# Designing a nanobody against a DUF5678 domain-containing protein

The target is a DUF5678 domain-containing protein from unclassified Candidatus Altiarchaeales.

Target sequence: MTEEFLYFKRHLSELEKRYGGEVIAISDKKVIAHGKDMNKVYEDARTIVGNKHIFVTEIPKEKELLIL

Starting nanobody, numbered sequentially along its chain: QVQLVESGGGSVQAGGSLRLSCVASGDTDLILYAGWFRQAPGKEREGVAALDVGDGKTYYADSVKGRFTVSLDNAKNTVYLQMNSLKPEDTALYYCAARAIPGGEDKVNKSYIYWGQGTQVTVSA

Co-folded model of the target and the binder:
Amino acid sequence: MTEEFLYFKRHLSELEKRYGGEVIAISDKKVIAHGKDMNKVYEDARTIVGNKHIFVTEIPKEKELLIL
Amino acid sequence: QVQLVESGGGSVQAGGSLRLSCVASGDTDLILYAGWFRQAPGKEREGVAALDVGDGKTYYADSVKGRFTVSLDNAKNTVYLQMNSLKPEDTALYYCAARAIPGGEDKVNKSYIYWGQGTQVTVSA
Repeated sequence: MTEEFLYFKRHLSELEKRYGGEVIAISDKKVIAHGKDMNKVYEDARTIVGNKHIFVTEIPKEKELLIL
Repeated sequence: QVQLVESGGGSVQAGGSLRLSCVASGDTDLILYAGWFRQAPGKEREGVAALDVGDGKTYYADSVKGRFTVSLDNAKNTVYLQMNSLKPEDTALYYCAARAIPGGEDKVNKSYIYWGQGTQVTVSA
């Protein structure tokens, strides 16, 4: 379990409120990029942090938790 | 992978109570949400209750609010559904479900839903 995934898991409720329905990239215990296009978010994040580890994931909207 | 096994289903009279259990095994550290769905004959599967594993926040369908309680025992990797004031309309096959991220560390990650086999709840008038 990486530090980025742990950060994501610990802050999931906050991230859902702020970024629901988007893709986010996490590095250095913060969101460094976000948007609707997963490939663009990855490339933006890579440009910012270079070779550092990044964790990129979709964020579901809160209501989708019960709909699944 | 995550494996889910439900138990605790059965038959009960209206007004009664049942407690369902769901034991999770495998990559349980990757679970973000755990919860319960149900499907009655001739109906679509619907969400009943869910729990955010990280902060403990719970979510309920309007039809069960105030009657059902979802909870988690992290030490046992077990999610419970306490069902009180049961009605015939609650009769359904109840599924445990978990949303998790396989791998959790790849370049791009999607979450997936893992399902148990189901446990039958039958509520007679």

All structures and binding effects here are computed predictions, not experimental measurements.

## 1. G54L/G104L/I113T

What does G54L/G104L/I113T do to the starting nanobody, the first incumbent?

Prediction: It is predicted to weaken binding and is discarded. Beforehand, binder Gly54 grazes target Lys9, binder Gly104 has no steady partner, and binder Ile113 rests against target Leu68. The candidate cannot be placed reliably, so its contacts offer no explanation.

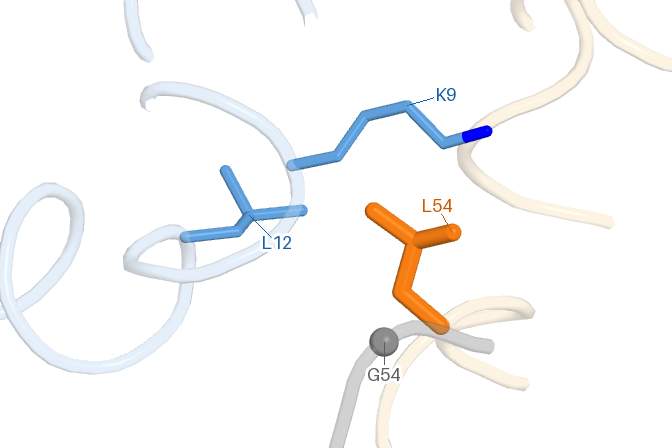
G54L near target Lys9 and Leu12, with the old side chain gray, the new one orange and target residues blue. The close-ups each come from a single predicted structure, whose polar contacts are dashed; the discussion ignores those that don't recur across predictions.

## 2. I113T

How does I113T fare alone?

Prediction: Binding is predicted to stay about the same, and Ile113 remains. The smaller threonine still meets target Leu68, while the pose shifts and binder Ile101 gains target Phe8. This suggests that the previous loss involves at least one glycine substitution.

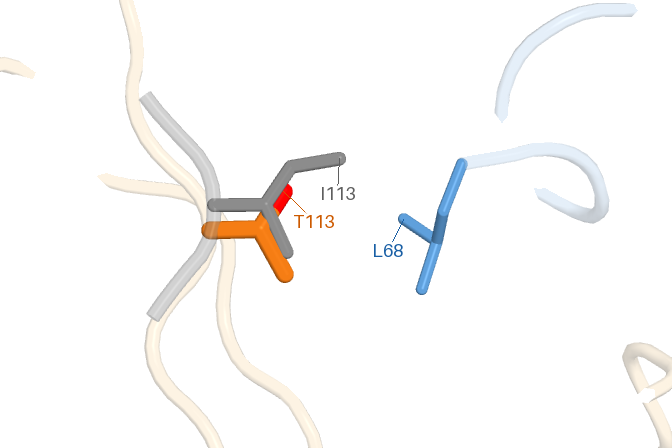
I113T beside target Leu68.

## 3. N109G

What follows from N109G in CDR3?

Prediction: This substitution is predicted to weaken binding, so the incumbent stands. Binder Asn109 lies against target Phe55 and forms a backbone-to-backbone hydrogen bond with target Val56. With glycine, no dependable pose emerges. Removing the side chain may both cost packing and loosen the paired backbone.

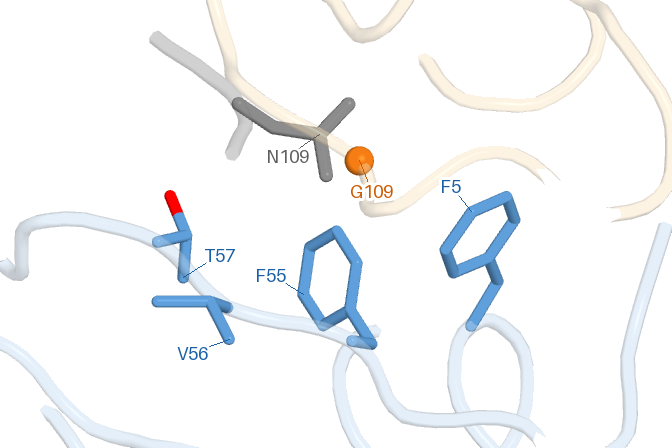
N109G with target Phe5, Phe55, Val56 and Thr57.

## 4. D29E/K57R

Does the charge-preserving pair D29E/K57R matter?

Prediction: Little change in binding is predicted, and neither substitution is kept. Binder Asp29 only brushes target Met1 and Phe5, and binder Lys57 has no steady contact. Such peripheral positions may tolerate similar side chains, although the candidate's placement is uncertain.

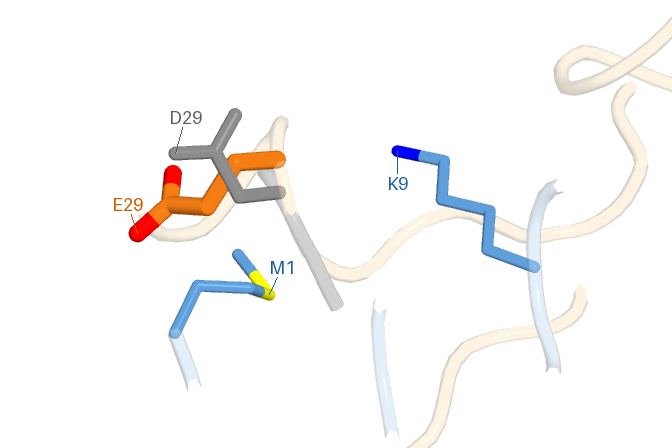
D29E near target Met1 and Lys9.

## 5. G54N/R99N

What happens when G54N/R99N puts asparagine in CDR2 and CDR3?

Prediction: Binding is predicted to weaken, and the pair is dropped. In the incumbent, Gly54 skims target Lys9 and Arg99 leans on target Leu68. The candidate has no trustworthy pose, and neither substitution can be singled out.

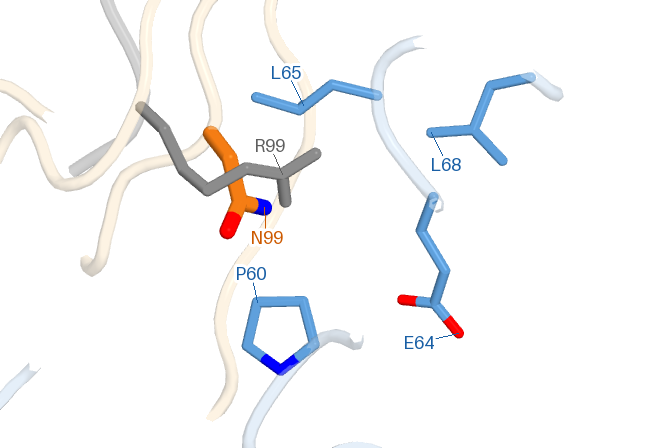
R99N with target Pro60, Glu64, Leu65 and Leu68.

## 6. V53D/R99H

How does V53D/R99H compare with the incumbent?

Prediction: Predicted binding is roughly level, so the starting design stays. Binder Val53 has no lasting contact to lose. Histidine might replace the packing of binder Arg99 against target Leu68, but the new pose is too uncertain to tell.

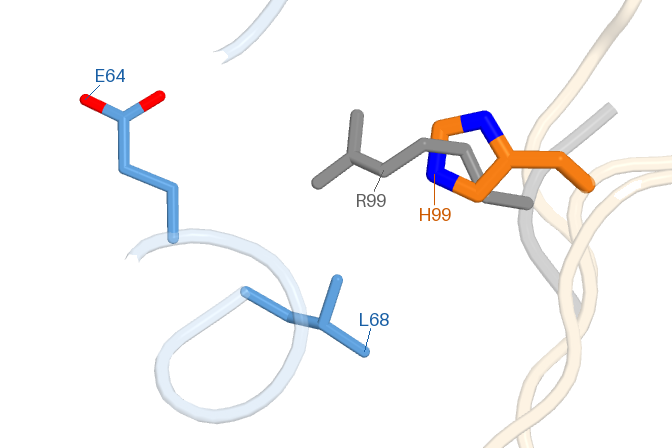
R99H near target Glu64 and Leu68, with the candidate laid onto the incumbent's pose.

## 7. Y59I/G103L

What is the effect of Y59I/G103L?

Prediction: The pair is predicted to strengthen binding greatly, and this candidate becomes the incumbent. Binder Tyr59 packs against target Glu62, Leu65 and Leu66, whereas isoleucine keeps only Leu66. Binder position 103 has no steady contact before or after.

The pose shifts, bringing binder Leu32 and Val53 against target Lys9, and binder Ile101 against target Phe8. A smaller residue at 59 may let the loops settle onto this target helix, but neither substitution is tested alone.

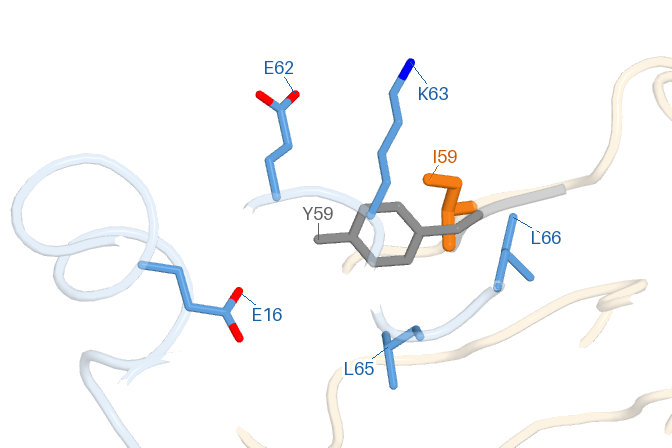
Y59I with target Glu16, Glu62, Lys63, Leu65 and Leu66.

## 8. T28W/I31Y/I59W

What do the aromatic side chains of T28W/I31Y/I59W do?

Prediction: Together they are predicted to weaken binding and are not kept. Binder position 28 loses its faint touch on target Lys9, and position 31 its backbone hydrogen bond to that lysine. Binder Trp59 reaches beyond target Leu66 to Leu65 and Glu62, hydrogen bonding with the latter.

In the shifted pose, binder Ile101 gains target Phe55, and binder Lys107 bonds with target Arg46 and Asn51. However, binder Asp29 loses target Met1 and Lys9, and binder Leu32 also leaves Lys9. CDR1's hold may matter more than the added contacts.

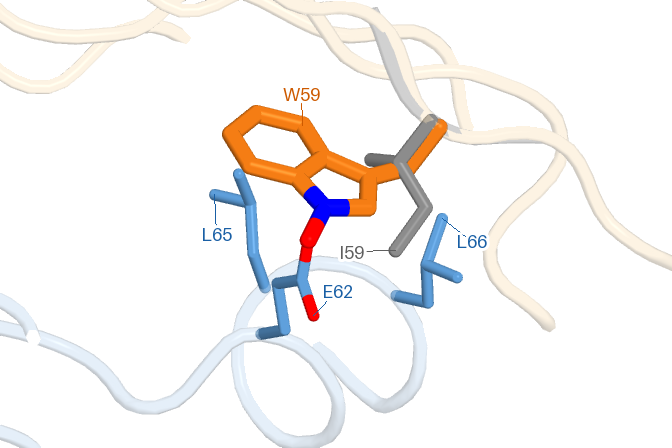
I59W near target Glu62, Leu65 and Leu66, with the old binder laid onto the new pose.

## 9. L30N/Y33R/K57I

How does the interface respond to L30N/Y33R/K57I?

Prediction: Binding is predicted to strengthen greatly, and all three substitutions carry forward. Binder Tyr33 packs against target Leu12, Glu16 and Leu65 and hydrogen bonds to Glu16. Arginine instead meets Leu12 and Leu68 and forms a salt bridge with Glu16, despite the nearby positive charge of target Lys63.

Binder Asn30 only grazes target Phe5, where leucine packs, and binder position 57 still just brushes target Ser13. Binder Val53 and Asp55 lose contacts with target Lys9 and Ser13, respectively. The salt bridge is a plausible source of the gain, though it is not isolated.

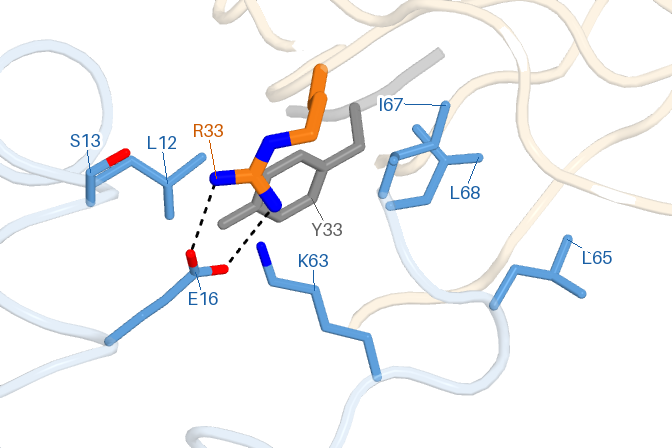
Y33R among target Leu12, Glu16, Lys63, Leu65 and Leu68.

## 10. R33I/I113R

What comes of exchanging residue types with R33I/I113R?

Prediction: The exchange is predicted to weaken binding sharply and is rejected. No reliable pose results. Isoleucine cannot reproduce the salt bridge from binder Arg33 to target Glu16, and arginine puts charge where binder Ile113 meets the nonpolar target Leu68. Either could contribute.

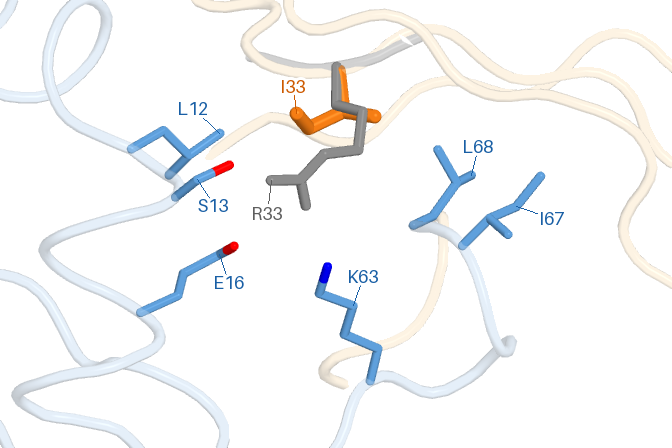
R33I near target Leu12, Glu16 and Leu68, with the candidate laid onto the incumbent's pose.

## 11. L32I/R33Q/R99G

Where does L32I/R33Q/R99G leave binding?

Prediction: It is predicted to weaken greatly, so the incumbent holds. Binder Leu32 nestles among target Phe5, Phe8, Lys9 and Leu12, binder Arg33 pairs with target Glu16, and binder Arg99 hydrogen bonds to the backbone of target Leu68. Altered branching, lost charge and a missing side chain could each disturb these contacts, but the candidate's pose is unresolved.

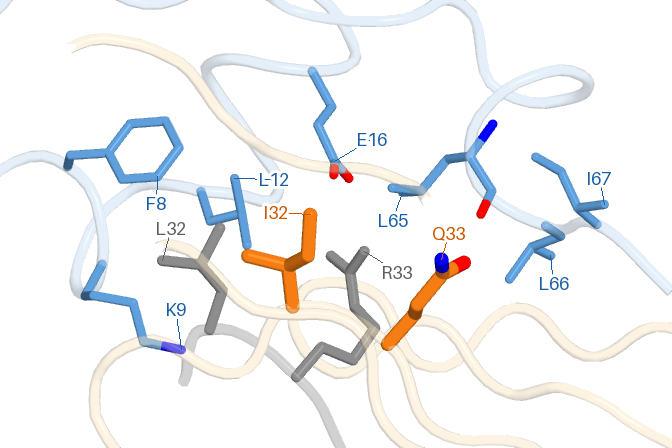
R33Q and L32I with target Phe8, Lys9, Leu12 and Glu16.

## 12. V108P

What does V108P do in CDR3?

Prediction: Proline is predicted to weaken binding, and valine stays. Binder Val108 fits against target Met38, Val56 and Thr57. Proline loses Thr57, and neighboring binder Lys107 loses target Tyr42. Its ring probably constrains the backbone in a way that suits this surface less well.

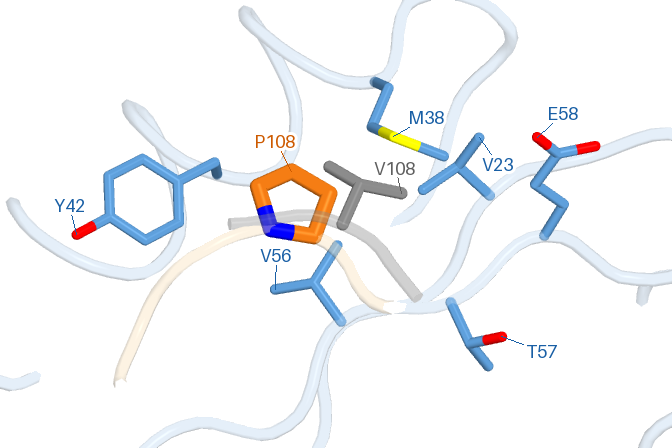
V108P among target Met38, Tyr42, Val56 and Thr57.

## 13. D29Q/R33D/A97M

How does D29Q/R33D/A97M fare?

Prediction: This set is predicted to weaken binding severely and is discarded. The nanobody sits differently, with its residue 29 losing target Met1 and Lys9. Binder Asp33 lacks arginine's packing and salt bridge, merely brushing target Leu66, and may be repelled by target Glu16. Binder residue 97 trades a light touch on target Leu68 for packing against Pro60 and Leu66, apparently without compensating.

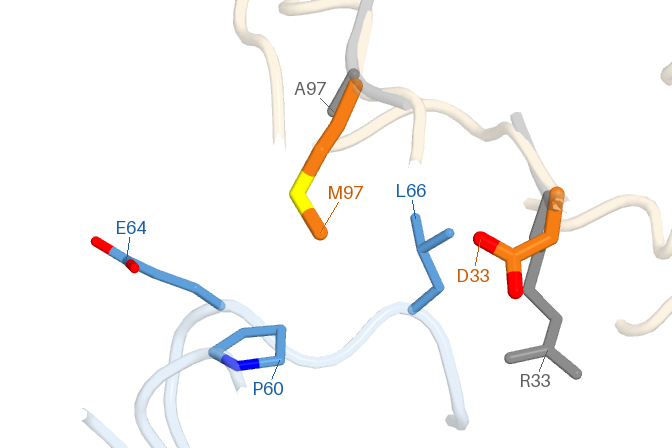
R33D and A97M near target Pro60, Glu64 and Leu66, with the old binder laid onto the new pose.

## 14. N109S

Does N109S make a difference?

Prediction: Binding is predicted to be essentially unchanged, and Asn109 is retained. Serine preserves packing against target Phe55, backbone pairing with target Val56 and Glu58, and a backbone bond to target Thr57. It gives up Thr57 packing and the side-chain bond to Val56, while binder Leu103 loses target Phe5. Backbone pairing therefore seems more important here than asparagine's amide.

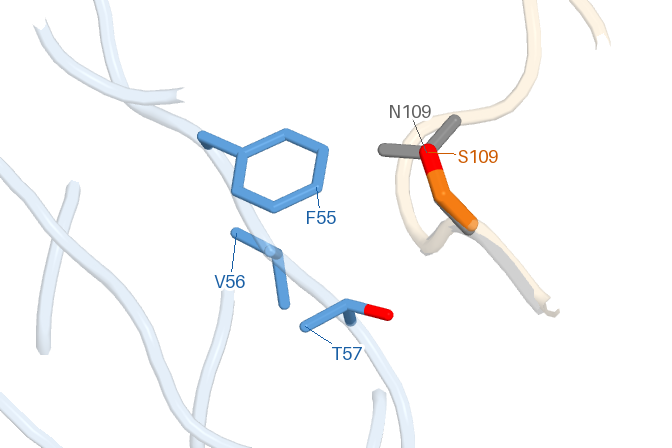
N109S beside target Phe55, Val56 and Thr57.

## 15. D52L/L103V

What results from D52L/L103V?

Prediction: The combination is predicted to weaken binding and is set aside. Binder Asp52's hydrogen bond to target Ser13 gives way to leucine packing against target Leu12 and Ser13. Binder Val103 lacks leucine's contact with target Phe5. Either loss may outweigh a new bond from binder Arg33 to the backbone of target Ile67.

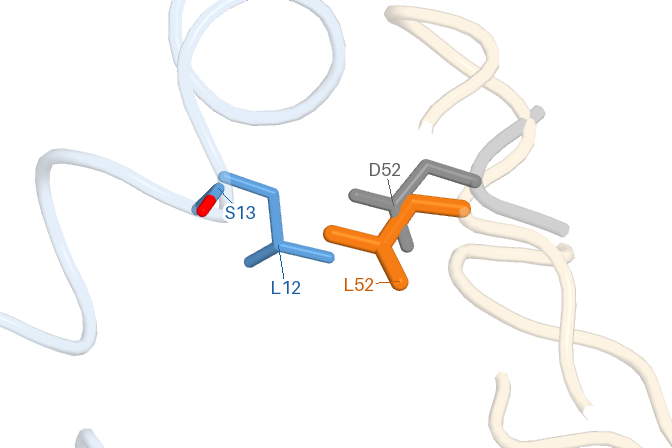
D52L beside target Leu12 and Ser13.

## 16. I31F

How does I31F in CDR1 affect the complex?

Prediction: Binding is predicted to weaken, so isoleucine remains. Both residues hydrogen bond through their backbone to target Lys9. Binder Asp29 loses target Met1, while binder Asn30 and Val53 gain target Phe5 and Lys9, respectively. These mixed changes do not clearly explain the result.

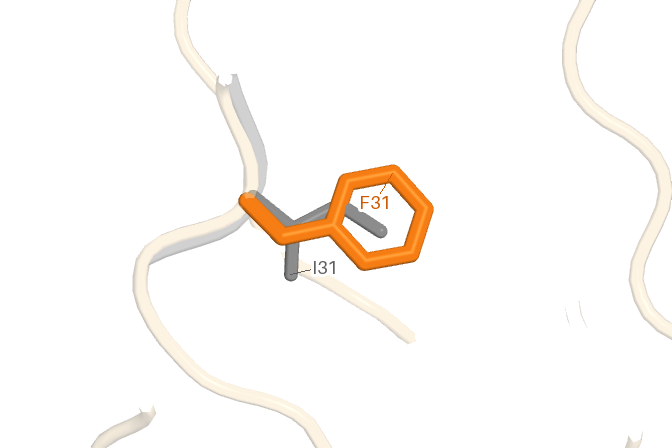
I31F, with no target residue close enough to be drawn.

## 17. R33A/I59W/R99F

What does R33A/I59W/R99F change?

Prediction: It is predicted to weaken binding greatly and is not adopted. In a different pose, binder Ala33 touches target Ile67, and the salt bridge to target Glu16 is gone. Binder Trp59 loses isoleucine's contact with Ile67. Binder Phe99 rests on target Leu68 without arginine's hydrogen bond to its backbone. Nonpolar packing seems a poor replacement for these polar links.

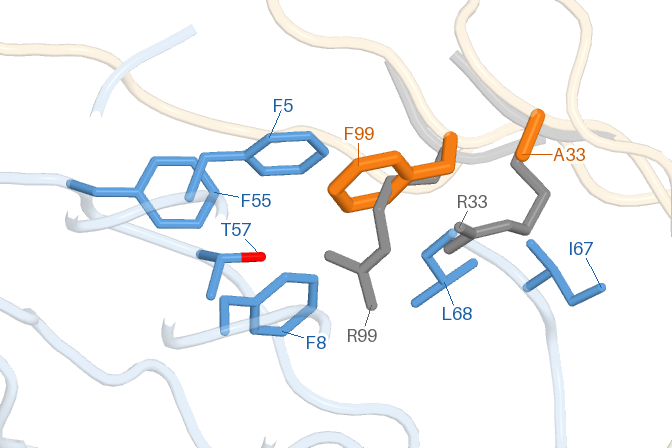
R33A and R99F near target Phe8, Ile67 and Leu68, with the old binder laid onto the new pose.

## 18. D55S

What follows from D55S in CDR2?

Prediction: Serine is predicted to strengthen binding and joins the incumbent. Binder Asp55 grazes target Arg10, and serine lightly touches both Arg10 and Lys9. Elsewhere, binder Lys110 gains packing against target Glu58. The local contacts do not explain why removing an acid near basic residues helps, so the effect may be indirect.

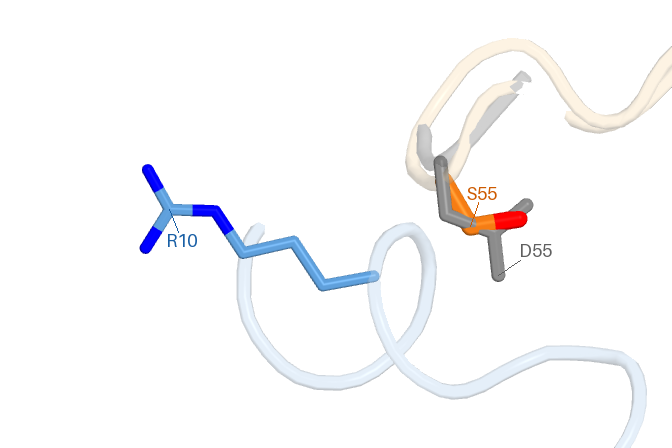
D55S near target Arg10.

## 19. R99Y/N109D

How does R99Y/N109D compare with the incumbent?

Prediction: Binding is predicted to weaken sharply, and neither substitution is kept. The pose differs: binder Tyr99 retains packing against target Leu68 but loses the bond to its backbone and the contact with Leu65, instead meeting target Phe8 and bonding to Thr57. Binder Asp109 keeps target Phe55 and bonds to His53, while its backbone pairs with target Ile54 and Val56 rather than Val56 and Glu58. This slip along the strand may underlie the loss, though either substitution could cause it.

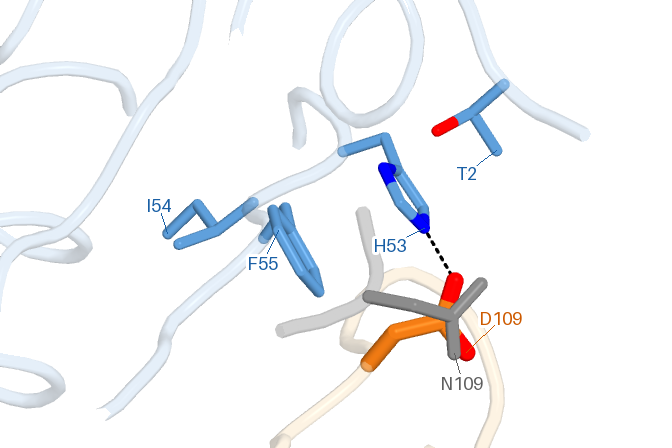
N109D near target His53, Ile54 and Phe55, with the old binder laid onto the new pose.

## What this target wants from a binder

The best design is candidate 18, which carries L30N/Y33R/D55S/K57I/Y59I/G103L and is predicted to bind far more strongly than the start, with a confidently modelled interface.

Final sequence: QVQLVESGGGSVQAGGSLRLSCVASGDTDNILRAGWFRQAPGKEREGVAALDVGSGITIYADSVKGRFTVSLDNAKNTVYLQMNSLKPEDTALYYCAARAIPLGEDKVNKSYIYWGQGTQVTVSA

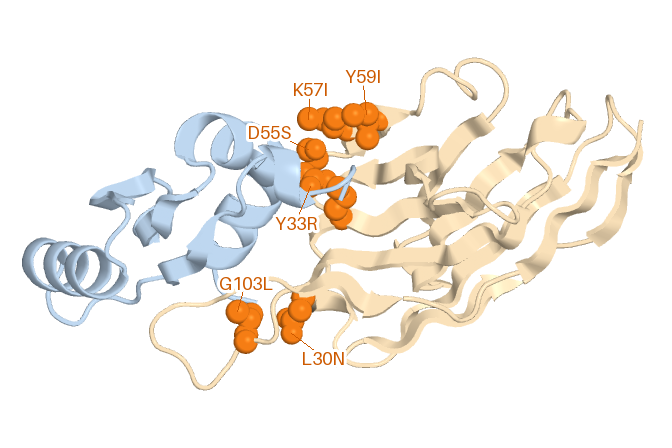
The final complex, with the target pale blue, the binder pale orange and side chains that differ from the start as orange spheres.

On the target's N-terminal helical face, the predictions favor aliphatic side chains: binder Leu32, Ile101 and Leu103 together cover target Phe5, Phe8 and Leu12. Beside them, they favor a long, positive residue at binder position 33 to pair with target Glu16, and a hydrogen-bonding Asp52 facing target Ser13. Every candidate that removes Arg33 fares far worse, although each carries other substitutions too.

Along the target strand from Phe55 to Glu58, the predictions favor binder Val108 for packing and a small, neutral polar residue at 109, asparagine or serine, for backbone pairing. The target's hydrophobic tail, Leu65 to Leu68, is met by binder Phe37, Ala50, Ile113 and Arg99, which also bonds to its backbone. At the margins, serine is favored at binder position 55, and isoleucine at 59 accompanies better outcomes than aromatics do, though only in combined substitutions.

The predictions argue against glycine at binder position 109, proline at 108, aromatics at 31 and giving up Arg33. They also disfavor gaining new contacts at the expense of CDR1's hold on the helix or CDR3's alignment with the strand.